The target, ribosomal protein L7Ae/L30e/S12e/Gadd45 from Natranaerobius thermophilus: MMKNDNKVGQLLGIARKSGQIALGSRETLTKVREGHCVLVIVAEDAGFRTKKMLTDKCTHYSVTFKIWGCSNELAKYLGKSRVSVVGINNKGMANKLLSLLNDN

The starting binder, 78 residues long: QHLFPPSYDEDAVLAVSKKYGIRISLSNIDGKLTLTLRISKKNAKKLSDSQLEEIARAYAEMFRPSSGQEIEIKIKKQ

Computed backbone of the complex, before any changes:
Amino acid sequence: MMKNDNKVGQLLGIARKSGQIALGSRETLTKVREGHCVLVIVAEDAGFRTKKMLTDKCTHYSVTFKIWGCSNELAKYLGKSRVSVVGINNKGMANKLLSLLNDN
Amino acid sequence: QHLFPPSYDEDAVLAVSKKYGIRISLSNIDGKLTLTLRISKKNAKKLSDSQLEEIARAYAEMFRPSSGQEIEIKIKKQ
Repeated sequence: MMKNDNKVGQLLGIARKSGQIALGSRETLTKVREGHCVLVIVAEDAGFRTKKMLTDKCTHYSVTFKIWGCSNELAKYLGKSRVSVVGINNKGMANKLLSLLNDN
Repeated sequence: QHLFPPSYDEDAVLAVSKKYGIRISLSNIDGKLTLTLRISKKNAKKLSDSQLEEIARAYAEMFRPSSGQEIEIKIKKQ
């Protein structure tokens, strides 16, 4: 993985502690539909139907998304047992994450 | 030489990606869908450019939105 993975994990941890994160596809989609989600990250190892559904919904609602990482790493950063979908609610945080993810 | 028969499923594409260490990034920024295929320079030498494009197009078809919106493809050898 790229050297930015540690920085991504730090930002995700901060976003969770400050209440700026949705965990899992159901919570994330709710925030997407409400207009409260700025960035969606979907793990590469998420099921195809999950990735396809989130791609369609994020495109429909004009929400930036990226398929990146793996569910084990996302769970580790967020102190959870399993996470394959994450929604970011804060624009500043999302912009920082995108910068780190796009450098890859 | 084609990697996939005319009728293939997601598992076939995922298996090829695992075999060659291929990573896929898909993003939607400002309404622009971009699919980026990343592969090491070492593993890229095991495939022709046509085969890399075949894999990327298979992913683009798998992720094509219901709207029919086009996906820009980028291939990066690292």

The site spans a target helix carrying Phe48, Lys51, Lys52 and Thr55, and a neighboring strand running from Phe65 to Ile67. The binder's Leu26 and Asn28 form backbone hydrogen bonds with that strand, while its Glu10, Met62 and Phe63 rest against the helix. All structures and binding outcomes here are computed, and none is measured. Each variant edits the working design, the best binder so far.

## Binder positions 25 and 64

Is the binder worse after Ser25→Ile/Arg64→Ile? Yes, it is predicted to bind worse. In the starting binder, strand residue Ser25 grazes the target's Lys66 and Ile67, and the loop backbone at Arg64 hydrogen-bonds to the target's Lys52. The variant has no reliable pose, and neither edit can be singled out.

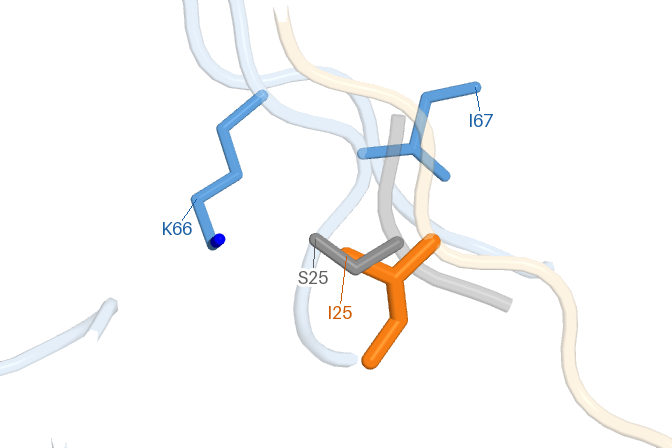
Ser25→Ile beside target Lys66 and Ile67, with the old side chain gray, the new one orange and target residues blue. Each close-up shows one of several predicted models, with close polar atoms joined by dashes; the text counts only contacts that most of the models share.

## Binder positions 24 and 64

Does Ile24→Leu/Arg64→Lys improve binding? No, predicted binding is about the same, so neither edit is kept. Both swaps are conservative: strand position 24 still only brushes the target's Glu44 and Ile67, and lysine preserves the positive charge and the backbone bond to the target's Lys52.

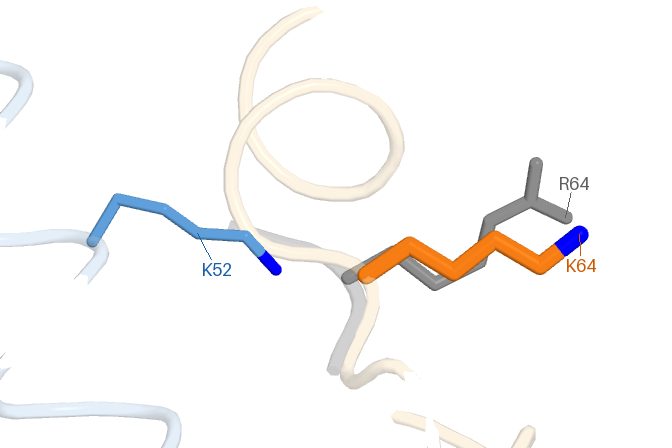
Arg64→Lys beside target Lys52.

## Binder position 28

With Asn28→Asp, would binding suffer? Yes, it is expected to suffer. This loop asparagine hydrogen-bonds through its backbone to the target's Thr64 and Phe65, and leans on the Phe65 ring. Aspartate, similar in shape, yields no dependable pose, perhaps because a negative charge sits poorly against that nonpolar surface.

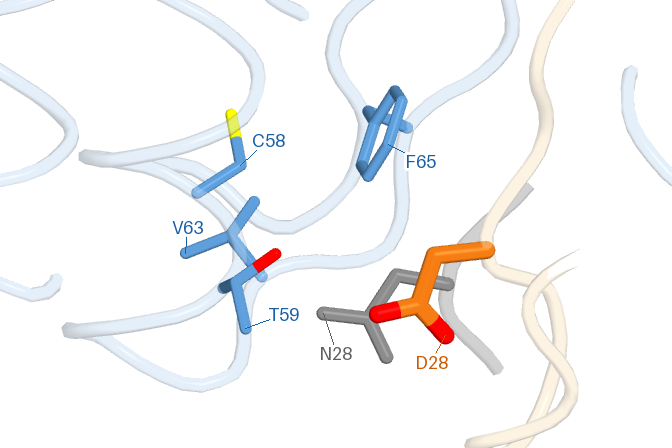
Asn28→Asp near target Thr59, Val63 and Phe65.

## Binder position 14

Does Leu14→Phe reduce binding? No, it greatly increases predicted binding, and this becomes the working design. Leucine, in the first helix, has no lasting target contact, whereas phenylalanine reaches the target's Phe48 and probably buries more of that ring. The binder's Arg23 also gains a salt bridge with target Glu44, and its Ile29 settles against target Thr64 and Leu98.

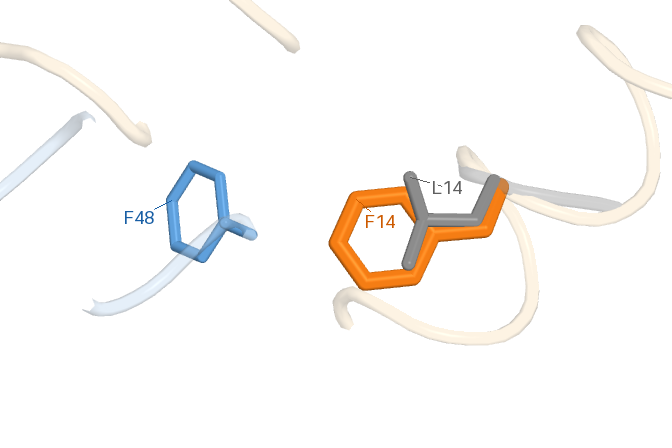
Leu14→Phe beside target Phe48, with the old binder laid onto the new pose.

## Binder positions 63 and 64

Does Phe63→Ile/Arg64→Leu weaken the interaction? Yes, it sharply weakens the modelled interaction and is dropped. Phe63, in the third helix, lies against the target's Phe48, Lys51 and Lys52. Isoleucine trades the Lys52 packing for a backbone bond and touches target Thr55, which the binder's Leu26 no longer does. Leu64 keeps its backbone bond. Losing either the ring or the charge could be responsible.

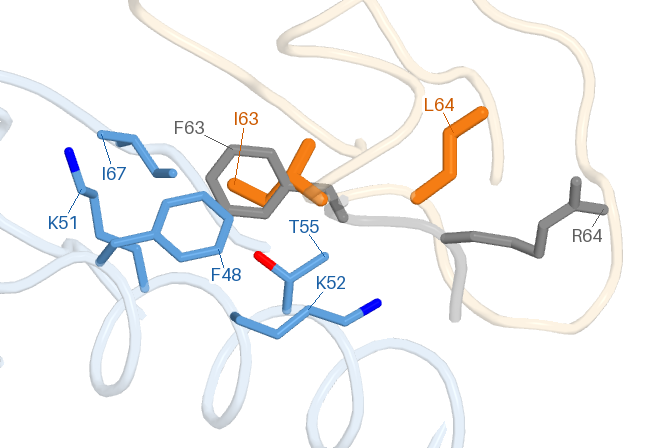
Phe63→Ile/Arg64→Leu near target Phe48, Lys51, Lys52 and Thr55.

## Binder positions 26, 28 and 62

Is the binder worse after Leu26→Lys/Asn28→Ser/Met62→Ala? Yes, it is predicted to bind far worse, with no trustworthy pose. Leu26 normally nestles among the target's Thr55, Phe65 and Ile67, Asn28 bonds to target Thr59 and Phe65, and Met62 covers target Phe48. A charge in a greasy patch and shorter side chains are all plausible costs.

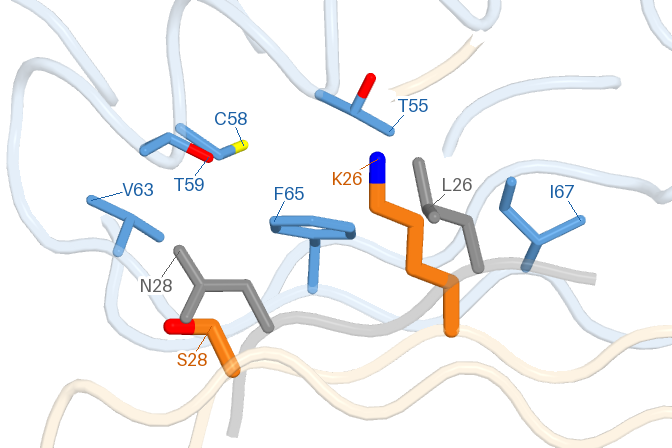
Leu26→Lys/Asn28→Ser near target Thr55, Thr59, Phe65 and Ile67.

## Binder position 63

Is Phe63→His an improvement? No, it is a large predicted regression, and the pose becomes uncertain. Histidine's smaller, more polar ring probably makes a poor substitute against the target's Phe48 and the hydrocarbon stems of its Lys51 and Lys52.

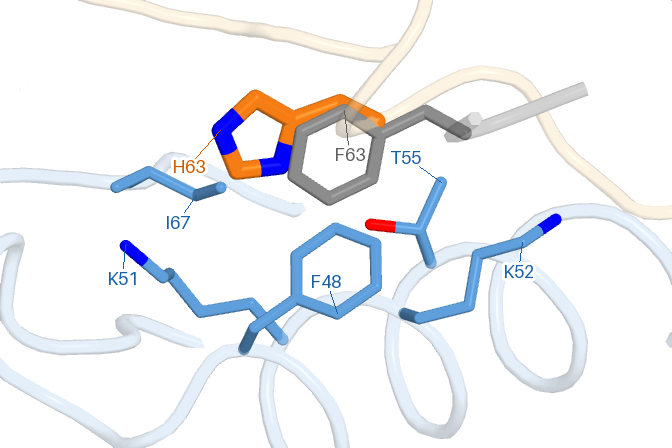
Phe63→His near target Phe48, Lys51 and Lys52.

## Binder position 64

Would binding suffer with Arg64→Glu? Yes, computed binding falls. The backbone bond to the target's Lys52 survives, but the binder's Pro65 loses contact with target Thr59. Since lysine is tolerated here, positive charge may matter, although no side-chain contact shows why.

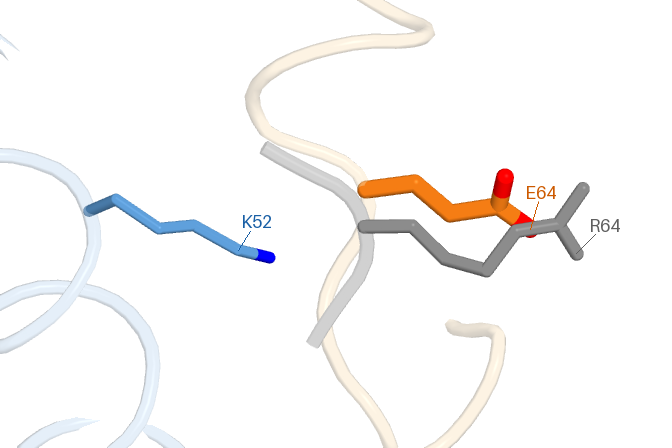
Arg64→Glu beside target Lys52.

## Binder positions 28 to 30

Does Asn28→Asp/Ile29→Phe/Asp30→Leu reduce binding? Yes, predicted binding drops steeply. Asp28 still holds the target's Phe65 but lacks asparagine's hydrogen bond to target Thr59. Phe29 gives up isoleucine's fit against target Thr64 and Leu98 and merely skims target Asn102, while Leu30 loses a faint touch on target Thr64. Aspartate already hurts alone, but the other edits may add to the damage.

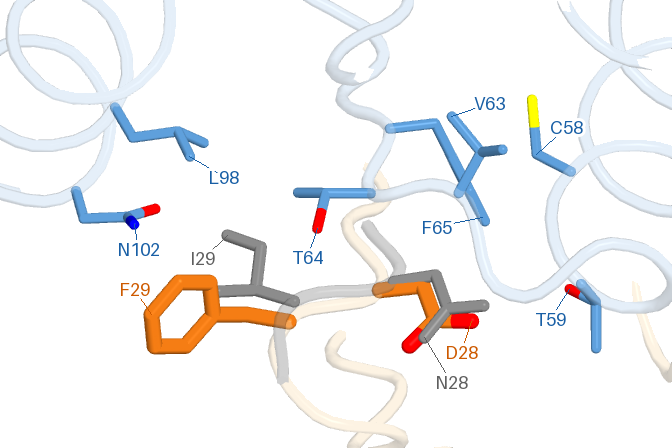
Asn28→Asp/Ile29→Phe near target Thr59, Thr64, Phe65, Leu98 and Asn102.

## Binder position 63

Does Phe63→Tyr weaken the interaction? No, the modelled interaction tightens, and the edit is carried forward. Tyrosine keeps a six-membered ring against the target's Phe48, Lys51 and Lys52. Its hydroxyl shows no new bond, and the binder's Arg64 loses its backbone bond to target Lys52, so the contacts leave the gain unexplained.

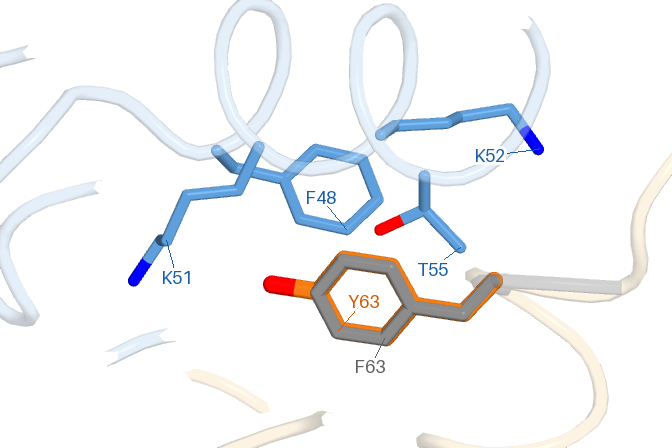
Phe63→Tyr near target Phe48, Lys51, Lys52 and Thr55.

## Binder position 53

Is the binder worse after Glu53→Arg? No, it is predicted to bind about the same, and the working design stands. This third-helix position has no steady contact with the target under either charge.

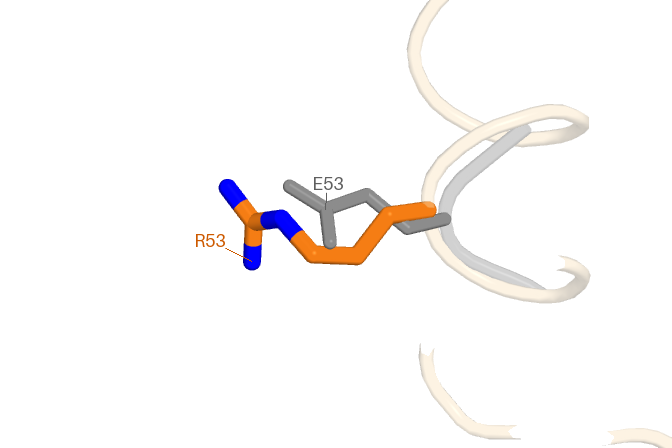
Glu53→Arg, with no target residue close enough to draw.

## Binder positions 10 and 63

Does Glu10→Arg/Tyr63→Phe improve binding? No, it is a predicted regression. Both positions keep their packing, including on the target's Phe48. The binder's Arg64 regains its bond, but hydrogen bonds disappear from binder Asn28, Met62 and Ser66 to target Thr59, Lys52 and Asp56, respectively. Undoing the tyrosine could account for the loss, so the effect of Arg10 is unclear.

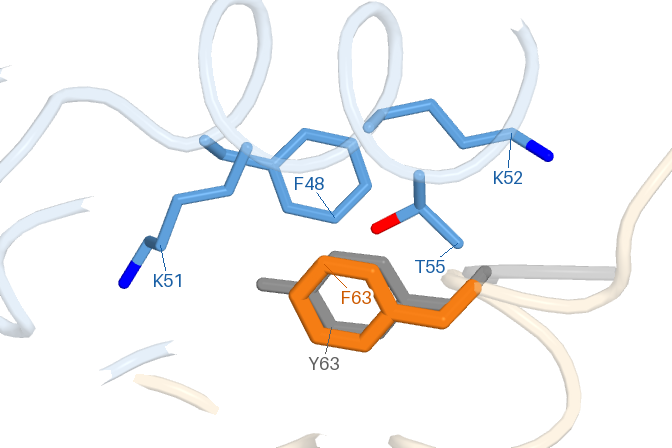
Tyr63→Phe near target Phe48, Lys51, Lys52 and Thr55.

## Binder positions 7 and 66

With Ser7→Asn/Ser66→Pro, would binding suffer? No, it is expected to improve, and both edits are kept. Loop position 7 stays clear of the target. Pro66 packs against the target's Asp56, replacing serine's hydrogen bonds to it. The binder's Ser25 now bonds to the backbone of target Ile67, and its Tyr63 gains packing on that isoleucine and a backbone bond to target Lys52. Proline may stiffen the loop helpfully, though it is not tested alone.

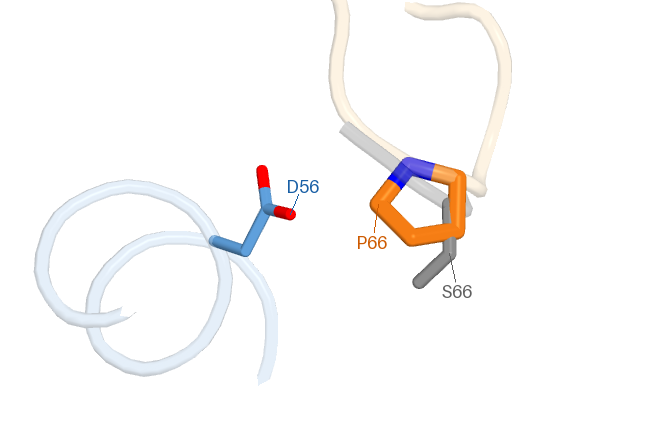
Ser66→Pro beside target Asp56.

## Binder position 2

Does His2→Pro reduce binding? No, predicted binding holds, and the edit is left behind. Neither residue engages the target from this loop at the start of the chain.

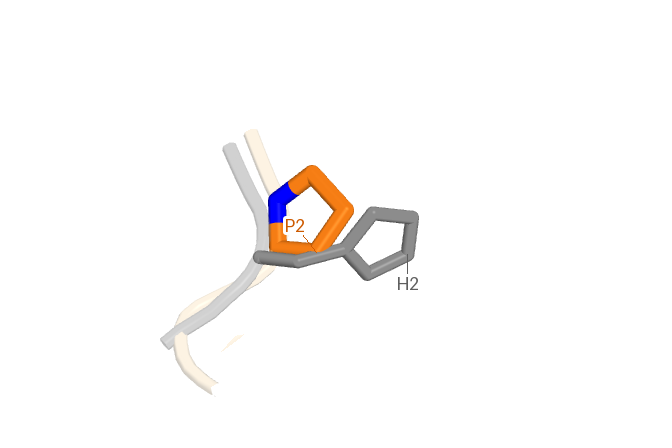
His2→Pro, with no target residue close enough to draw.

## Binder position 64

Does Arg64→Phe weaken the interaction? Yes, it greatly weakens the modelled interaction. The backbone bond to the target's Lys52, present again in the working design, gives way to packing on target Phe65. Meanwhile the binder's Leu26 loses target Thr55 and Phe65, and its Ser25 loses the bond to target Ile67. The new ring seems to come at the expense of the binder strand's fit.

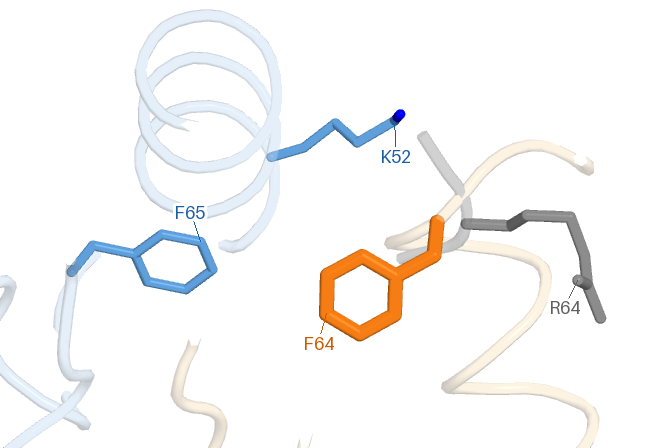
Arg64→Phe near target Lys52 and Phe65.

## Binder positions 52 and 53

Is the binder worse after Leu52→Ile/Glu53→Arg? No, predicted binding is about level, and neither edit is adopted. Both helix positions remain out of contact with the target. The binder's Ser25 loses its bond to target Ile67, apparently at little cost.

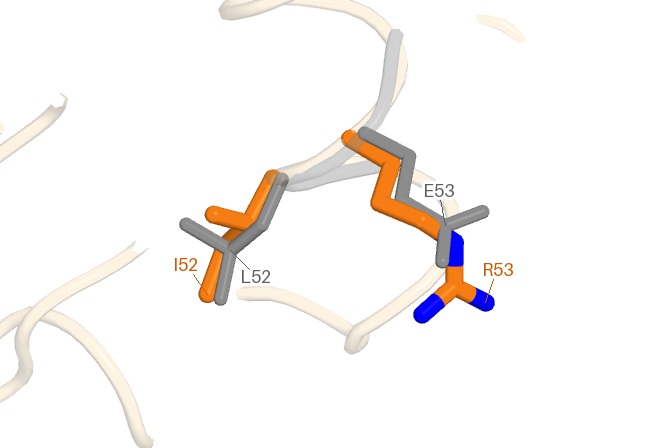
Leu52→Ile/Glu53→Arg, with no target residue close enough to draw.

## Binder positions 33, 53 and 59

Is Leu33→His/Glu53→Arg/Tyr59→Trp an improvement? Yes, predicted binding improves, and this becomes the working design. Loop residue His33 keeps leucine's contact with the target's Phe65, and adds packing and a hydrogen bond with target Thr59. In the third helix, Trp59 reaches target Phe48, which the smaller tyrosine does not steadily touch. The binder's Asn28 gains bonds to the backbone of target Val63 and Phe65, and packing on target Thr64. Arg53 makes no contact and is neutral alone, so the gain probably comes from His33, Trp59 or both.

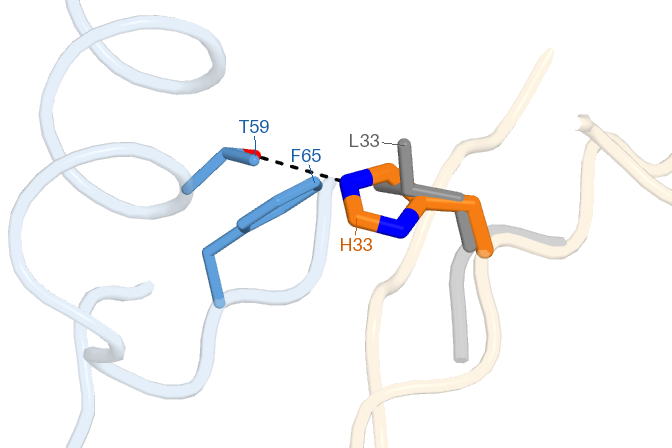
Leu33→His beside target Thr59 and Phe65.

## Binder position 28

Would binding suffer with Asn28→Leu? No, it is expected to hold steady, and asparagine stays. Leucine loses the side-chain hydrogen bonds and the contact with target Thr64, but retains the backbone pairing and packing with target Phe65. Those retained contacts may be what counts, provided the side chain is uncharged.

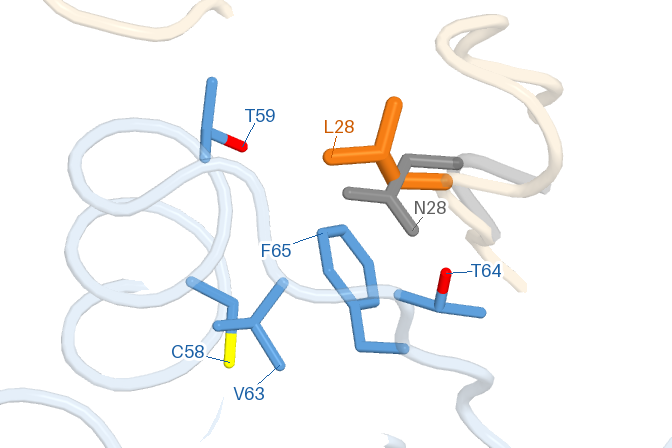
Asn28→Leu near target Val63, Thr64 and Phe65.

## Binder positions 14, 26 and 63

Does Phe14→Tyr/Leu26→Met/Tyr63→Arg reduce binding? Yes, predicted binding falls heavily, and no convincing pose emerges. The edits alter the binder's cover over target Phe48 and its grip on the target strand at once. Arginine beside the target's Lys51 and Lys52 could be repelled, but the blame cannot be divided.

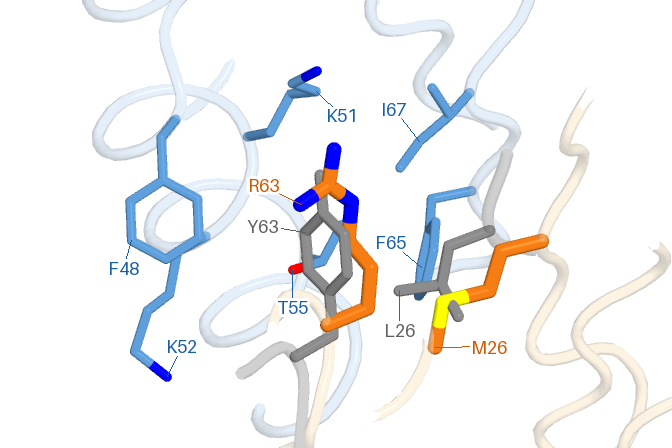
Tyr63→Arg/Leu26→Met near target Phe48, Lys51, Lys52, Phe65 and Ile67.

## The resulting binder

The best design carries Ser7→Asn/Leu14→Phe/Leu33→His/Glu53→Arg/Tyr59→Trp/Phe63→Tyr/Ser66→Pro. It is predicted to bind far better than the starting binder, with a confidently modelled interface.

Its sequence: QHLFPPNYDEDAVFAVSKKYGIRISLSNIDGKHTLTLRISKKNAKKLSDSQLREIARAWAEMYRPPSGQEIEIKIKKQ

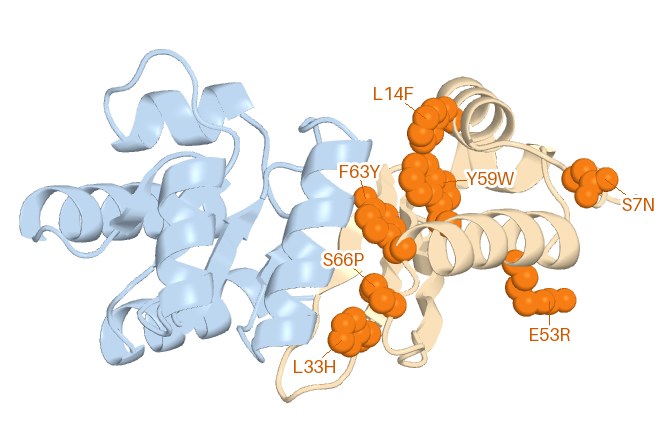
The whole final complex, with the target pale blue, the binder pale orange and side chains that differ from the start as orange spheres.

## What this target wants

The predictions favor large, mostly aromatic side chains around the target's Phe48, supplied by the binder's Phe14, Trp59, Met62 and Tyr63. Phe14 brings the largest gain. Position 63, which also lies against target Lys51 and Lys52, does best with tyrosine, followed by phenylalanine.

Along the target strand, they favor backbone pairing from binder positions 26 and 28, with leucine at 26 and an uncharged asparagine or leucine at 28. The binder's Ile29 extends the packing to target Leu98, its His33 meets target Thr59 and Phe65, and its Pro66 rests on target Asp56, though none is tested alone. Salt bridges join binder Glu10 to target Arg49 and binder Arg23 to target Glu44.

At binder position 64, the predictions favor arginine or lysine over glutamate or phenylalanine. They also argue against aspartate at 28 and histidine at 63, and suggest little benefit from editing binder positions 2, 52 and 53, which lie away from the target.